Shaping a minibinder against a Sordaria Ecp2 protein

The starting design is a 94-residue helical minibinder that rests its second and third helices against an Ecp2 effector domain-containing protein from Sordaria. All structures and outcomes here are computed, and none is measured.

Target sequence: MRVSTLMTVVASTIGLANATAIPANTTLSARDWPVLDATAGDWSVACTKDFDPPADNNHGTAVTMEIYYGINYLRTVPGQPEEHRNVCGRVSCSWKSAIYWCNEEKDHGLRLASYGDIADGAQAIMDKCEDGTDLRGKAVTSSGDGKKWSVVVVKAKC

Starting design: MSKKEKFNKEAYKRYKELKKKLDEIVEEIKNSGKLSDEEIMKLLKRYLKVVKEINKVLQKLPLSRKSKQEIYKEMLEKGAPVFKLYQKIKEKNQ

Here is the predicted structure of the unmutated complex.
């Protein structure tokens, strides 16, 4: 049952609305982005309300056990997540509990080495921010070459 | 034996020890028909703590990402009874 809700492996680097006029400068695709160093640096973790959530008005907390499941799930997922500049993608959602990752760079896309890197960020949030059954937080890191990205754990509609 | 070979041997031994602990916890949970919801949640937390330790050890082993993913898939499958039990507790609280 929960397996069927593991649907959102996709790095949503796309919007159909990205279909654009045909200017010569419409871009190199996100798919040409170099893969970031898999050894993410230290995590800077903020709990609760000290960040803007990726979705509208998501100030609620996630359910801790659903995030544990999401963390374990993400470590099984093949492929390399991608996100356009300043965009968050949702990579897990179960029982109103979601994990996102966000490209914090303002002017270029990022590609992570694995979904396990996102799971590491969610684990860092779990380690610092868990309060019984509730969990909400954001973990920010930099790659070896200074590229900034983050993981967010919040309540969300699945 | 080289320093690298000794390090890898020790990490692999630790992984096997943790895997045994994980299997034991799964068996406790499978046999948990008379445990309270609180006792079940304690077992689930212990299970997840062991999974976290396994992840730390796997990061030390010279395994490909694909090989690590296969190990995580096996652990997720073995843990399915853990999450089914948790789902029953959650449904009672709906």
């Amino acid at each position: 049952m929960r397996v069927s809700t593991l649907m959102t492996v996709v790095a949503s680097t796309i919007g159909l609305a990205n279909a654009t006029a045909i200017p010569a400068n419409t871009t190199l695709s996100a798919r040409d982005w170099p893969v970031l160093d898999a050894t993410a640096g230290d995590w800077s973790v903020a709990c609760t309300k000290d960040f803007d959530p990726p979705a509208d008005n998501n100030h609620g907390t996630a359910v801790t056990m659903e995030i544990y499941y999401g963390i374990n799930y993400l470590r099984t997922v093949p492929g390399q997540p991608e996100e356009h500049r300043n965009v968050c993608g949702r990579v897990s959602c179960s029982w109103k509990s979601a994990i996102y990752w966000c490209n914090e760079e303002k002017d270029h896309g990022l590609r992570l080495a694995s979904y396990g890197d996102i799971a590491d960020g969610a684990q860092a949030i779990m380690d610092k921010c868990e309060d019984g059954t509730d969990l909400r937080g954001k973990a920010v890191t930099s790659s070896g070459d200074g590229k900034k990205w983050s993981v967010v754990v919040v309540k969300a509609k699945c | 034996m080289s320093k690298k070979e000794k390090f890898n041997k020790e990490a692999y031994k630790r992984y096997k020890e943790l895997k045994k602990k994980l299997d034991e916890i799964v068996e406790e949970i499978k046999n948990s028909g008379k445990l309270s919801d609180e006792e079940i949640m304690k077992l689930l937390k212990r299970y997840l703590k062991v999974v976290k330790e396994i992840n730390k050890v796997l990061q030390k082993l010279p395994l490909s990402r694909k090989s690590k993913q296969e190990i995580y898939k096996e652990m997720l499958e073995k843990g399915a009874p853990v999450f089914k039990l948790y789902q029953k507790i959650k449904e009672k609280n709906q």

The binder's second helix lays M41, L44 and L48 against target M65, while its K52 pairs with target D127. Its third helix runs along target E66, Y69, R75 and T76 and reaches W95. This design is the current lead until a candidate overtakes it.

Would L48I/N55Y/Y72G be a predicted gain or loss for binding? A large loss. In the lead, binder L48 packs against target M65 and Y68, while binder N55 hydrogen-bonds to target R75 and binder Y72 leans on it. The candidate has no reliable pose, perhaps because both partners of R75 change and glycine weakens a helix.

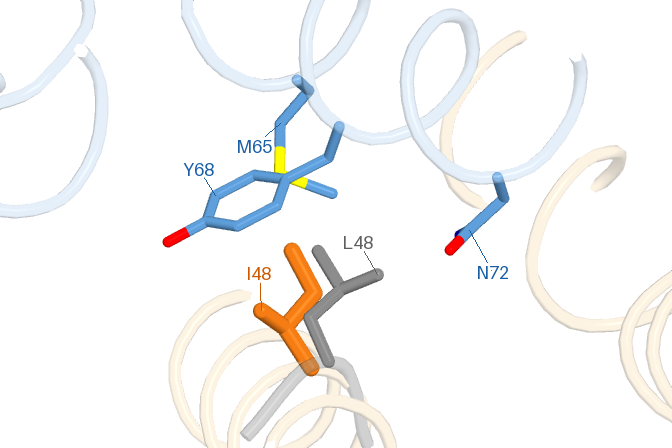
L48I overlaid on the lead's pose near target M65, Y68 and N72, with the old side chain gray, the new one orange and target residues blue. In every panel, a dashed line is a polar contact in that particular model; only those that persist from model to model count as bonds in the text.

How does L48K/Y72W/F83M stack up against the current lead on predicted binding? Behind it. Binder K48 keeps target Y68 and gains a salt bridge to E130, but gives up M65. The tryptophan still lies against target R75, and the methionine adds target M65 to the old Y69 contact. These plausible contacts do not explain the decline.

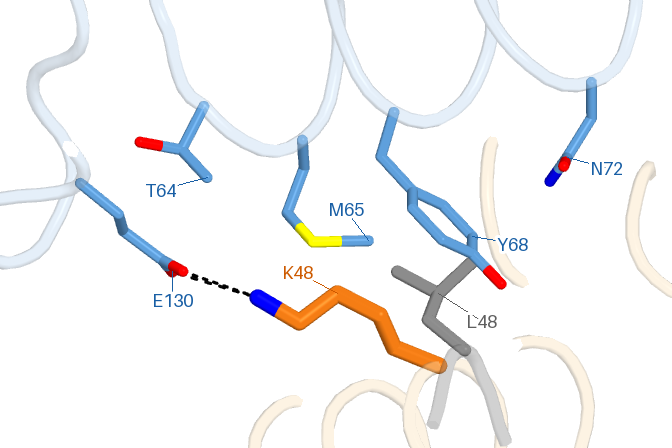
L48K beside target M65, Y68 and E130.

Would R65F/K73R/F83L/Y86I be expected to bind less well than the current lead? Yes, much less well, with no dependable pose. Binder R65 only grazes the target, whereas K73 and F83 rest on target T76 and Y69. Binder Y86 covers target M65 and hydrogen-bonds to E66. Isoleucine cannot make that bond, which is one possible cause.

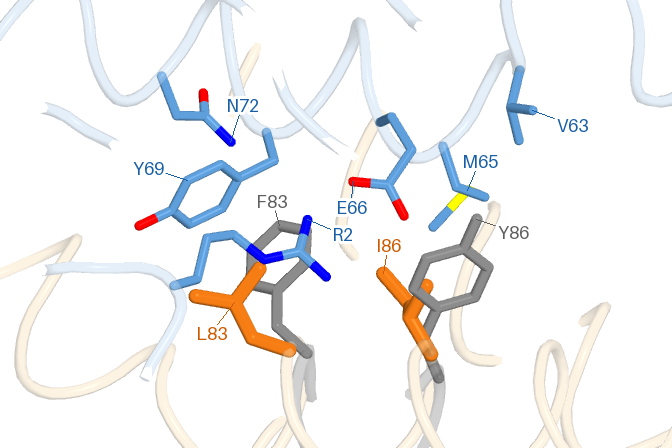
Y86I and F83L overlaid on the lead's pose near target M65, E66 and Y69.

Will Q69K/V82S/F83L let the binder engage the target more strongly? Yes, far more strongly in the prediction, and it becomes the current lead. The pose shifts, and binder K69 trades glutamine's hydrogen bond to the target V77 backbone for packing on T76. Binder S82 brushes target M65, where valine made no steady contact. Binder L83 meets target M65 and E66 as well as Y69, so a smaller, flexible side chain may settle better here. F83L also appears in the previous candidate, however, and cannot take the credit alone.

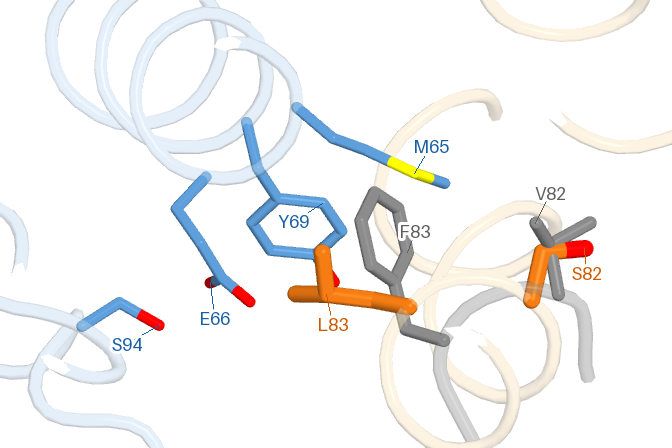
F83L and V82S near target M65, E66 and Y69, with the old binder overlaid on the new pose.

Is L48V/V51P/L76K/K90F a modelled gain or loss for binding? A heavy loss, and the placement becomes uncertain. Binder L48 and K90 lose the side chains that meet target Y68 and W95. Binder L76, nestled against target Y69, N72 and Y73, takes on a charge. Binder V51 hardly reaches the target, but a proline there probably disrupts the second helix.

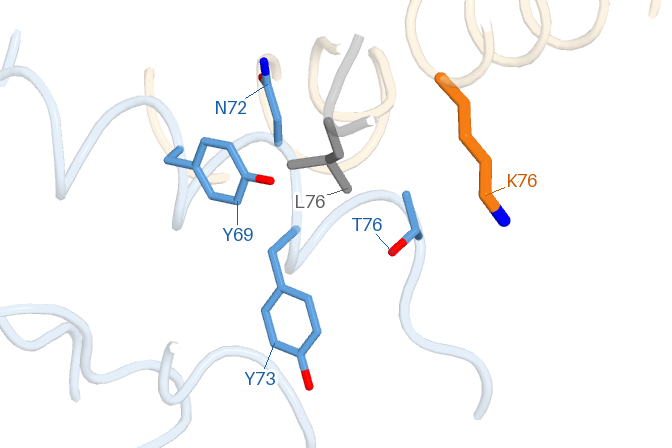
L76K overlaid on the lead's pose among target Y69, N72, Y73 and T76.

Where does L44I/L48I/K73E stand against the current lead on computed binding? Far behind, without a trustworthy pose. In the lead, binder L44 skims target M65, L48 meets target Y68, and K73 meets target T76. Isoleucine branches close to the backbone and suits helices less well than leucine, so these modest-looking substitutions may matter alongside the charge reversal.

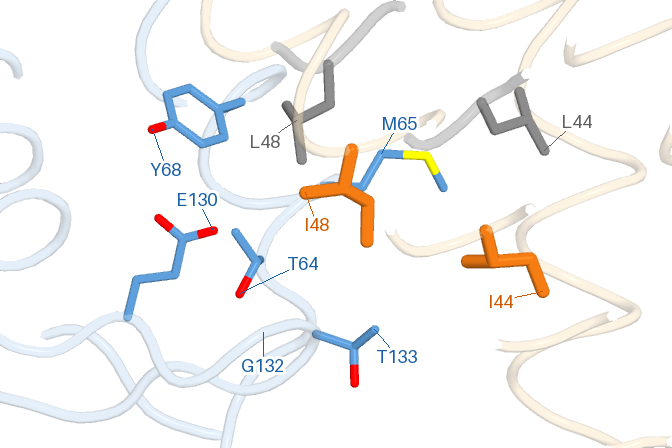
L48I and L44I near target M65 and Y68.

Is L44E/L48V/Y72Q predicted to bind less well than the current lead? Yes, by a wide margin, and no clear pose emerges. Glutamate brings a charge near the nonpolar target M65, valine has less reach toward target Y68, and glutamine removes the ring lying against target N72 and R75. Any of these could contribute.

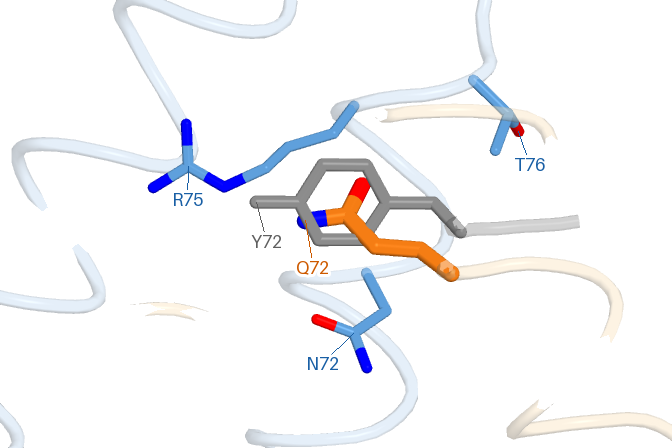
Y72Q overlaid on the lead's pose beside target N72, R75 and T76.

Will Y72F/E91D/Q94D strengthen the predicted engagement? No, it is far weaker, with no settled pose. Binder 72 keeps a ring but sheds its hydroxyl. In the lead, binder E91 packs against and hydrogen-bonds to target W95, which binder Q94 lightly touches. The shorter aspartates may fail to reach it.

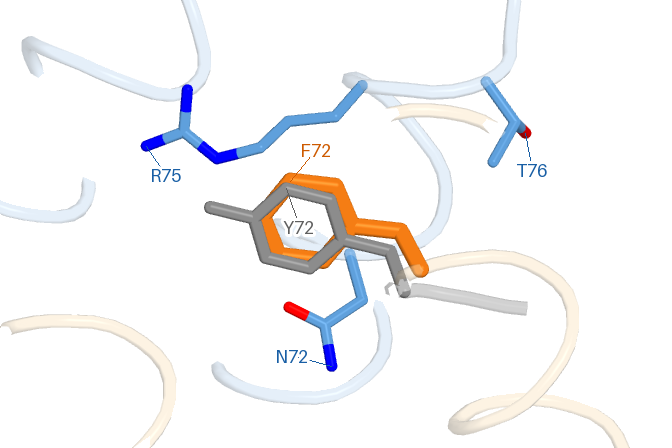
Y72F beside target N72, R75 and T76.

Would Y72F/A80F/S82F be a gain or a loss for computed binding? A large loss, leaving the pose in doubt. Besides changing the ring next to target R75, it puts bulky phenylalanines where small binder residues just brush target Y69 and M65. Crowding is a reasonable guess.

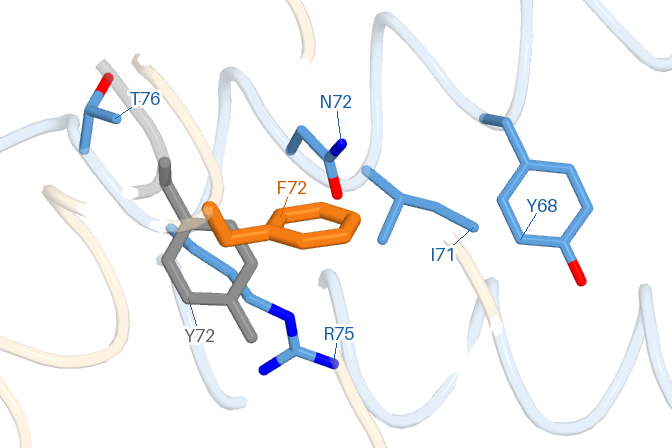
Y72F overlaid on the lead's pose near target N72, R75 and T76.

How does L48N/K52Q/R65N compare with the current lead on predicted binding? It comes out ahead and is carried forward. In a shifted pose, binder N48 retains leucine's packing on target Y68 and adds hydrogen bonds to Y69 and N72. Binder Q52 exchanges lysine's contacts with target Y68 and E130 for hydrogen bonds to D127 and the Q123 backbone, while binder K45 takes over the E130 salt bridge. Binder N65 loses a faint contact with target S114. Neutral amides, which both donate and accept hydrogen bonds, seem to suit this partly polar patch.

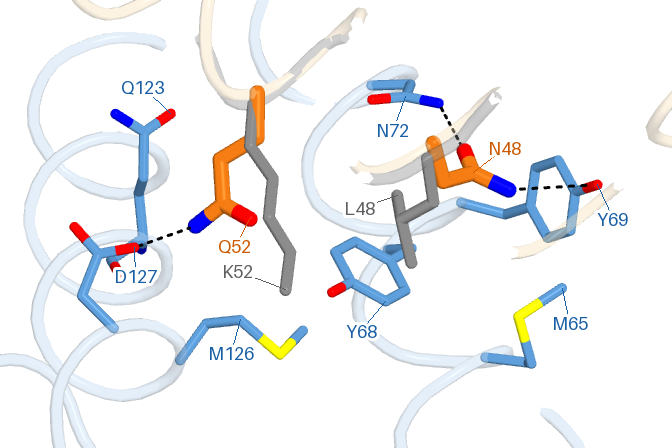
L48N and K52Q near target Y68, Y69, N72, Q123 and D127, with the old binder overlaid on the new pose.

Should we expect K49D/K56R/Y72F to bind less well than the current lead? Yes, far less well, and it cannot be placed reliably. Binder K49 and K56 pair with target E130 and D127. Arginine preserves the charge, but aspartate would likely repel E130. Y72F, beside target R75, again accompanies a steep drop, though it is never tested alone.

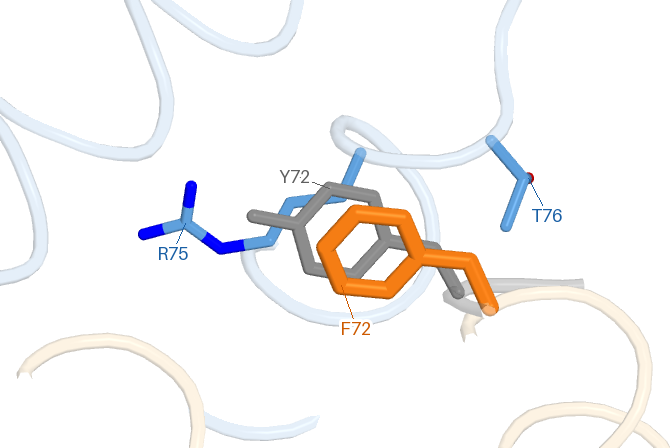
Y72F overlaid on the lead's pose beside target R75 and T76.

Will Y12K/N55A/L76N/K90R let the binder engage more strongly? Yes, according to the prediction, and it takes over as the current lead. Binder position 12 has no steady target contact either way, and binder A55 keeps the packing on target R75. Binder N76 swaps leucine's packing on target N72, Y73 and T76 for a hydrogen bond to the N72 backbone. Binder R90 retains the salt bridge to target E66 and the contact with W95, and now packs along E66 too. Arginine's broad charged end may help, but no substitution is isolated.

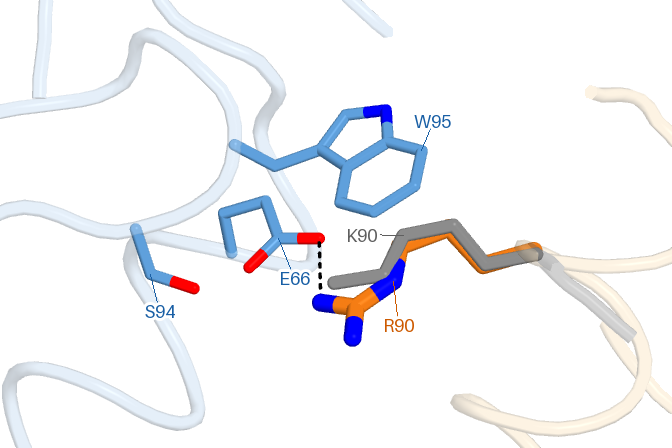
K90R beside target E66, S94 and W95.

Is K69E/Y86L/R90Y a gain or a loss for modelled binding? A large loss. The pose shifts, and binder E69 keeps only target P78, losing lysine's contacts with T76, V77 and S114. Binder L86 merely grazes target M65, and binder Y90 leaves target E66 and W95 for T133. Losing both the hydrogen bond and the salt bridge to E66 probably loosens this end of the helix.

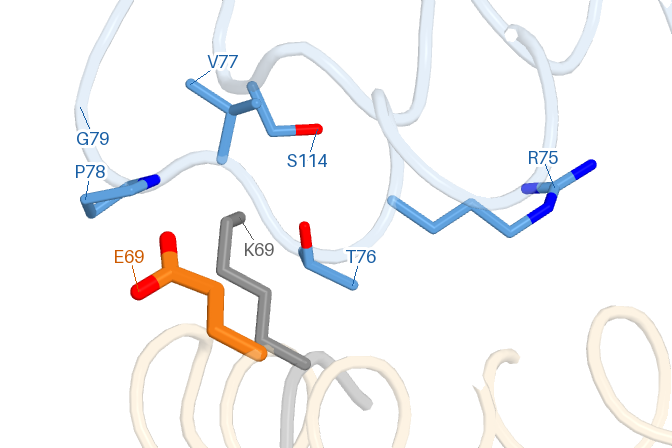
K69E near target T76, V77, P78 and S114.

How does N48D/Y72D/R90N stack up against the current lead on predicted binding? Far behind, with no convincing pose. Aspartate at binder 48 cannot donate side-chain hydrogen bonds as asparagine can near target Y69 and N72. Binder 72 loses the ring against target R75, and binder 90 loses the charge that pairs with target E66.

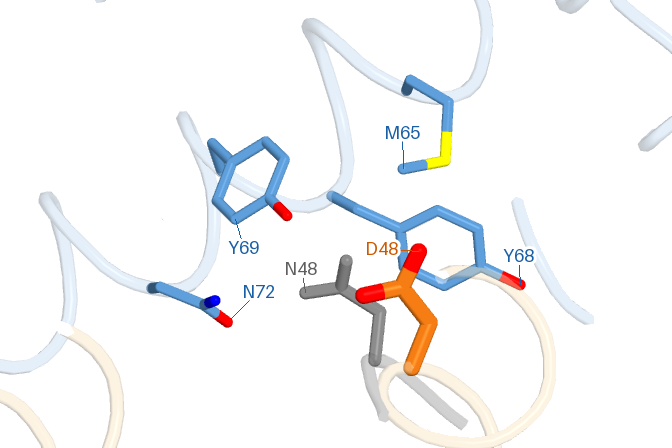
N48D overlaid on the lead's pose near target Y68, Y69 and N72.

Would K45M/Y72P/L83F/Y86A be expected to bind less well than the current lead? Yes, much less well, and in a different pose. Binder M45 loses lysine's hold on target Y68, E130 and G132. Binder P72 moves from target R75 to T64, while binder F83 and A86 leave target Y69 for the vicinity of R75. A proline within the helix and the loss of anchoring side chains plausibly undo the original fit.

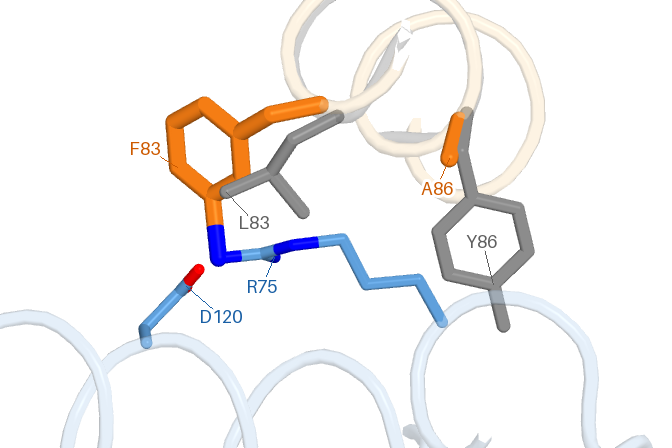
Y86A and L83F near target R75 and D120, with the old binder overlaid on the new pose.

The best design overall therefore combines Q69K/V82S/F83L, L48N/K52Q/R65N and Y12K/N55A/L76N/K90R. It is predicted to bind far better than the start, with a confidently modelled interface.

Final design: MSKKEKFNKEAKKRYKELKKKLDEIVEEIKNSGKLSDEEIMKLLKRYNKVVQEIAKVLQKLPLSNKSKKEIYKEMNEKGAPSLKLYQKIREKNQ

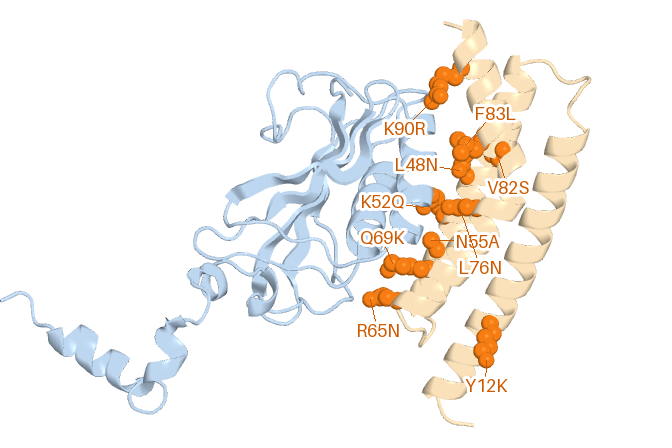
The final complex, with the target pale blue, the binder pale orange and side chains that differ from the start as orange spheres.

So what does this target want? On the binder's second helix, the predictions favor neutral amides at 48 and 52, facing target Y68, Y69, N72 and Q123, flanked by lysines at 45 and 56 for target E130 and D127. On the third helix, they favor lysine at 69 along target T76 to P78, tyrosine at 72 against target R75, and asparagine at 76 for the target N72 backbone. Further along, they favor serine at 82 and leucine at 83 beside target Y69, tyrosine at 86 over target M65 and E66, and a long positive side chain at 90 for target E66 and W95.

The predictions disfavor proline or glycine within these helices, isoleucine or valine at binder 48, acids facing the target's acids, and every tested replacement of binder Y72 or Y86. Because the substitutions always come in groups, these preferences describe combinations more securely than single positions.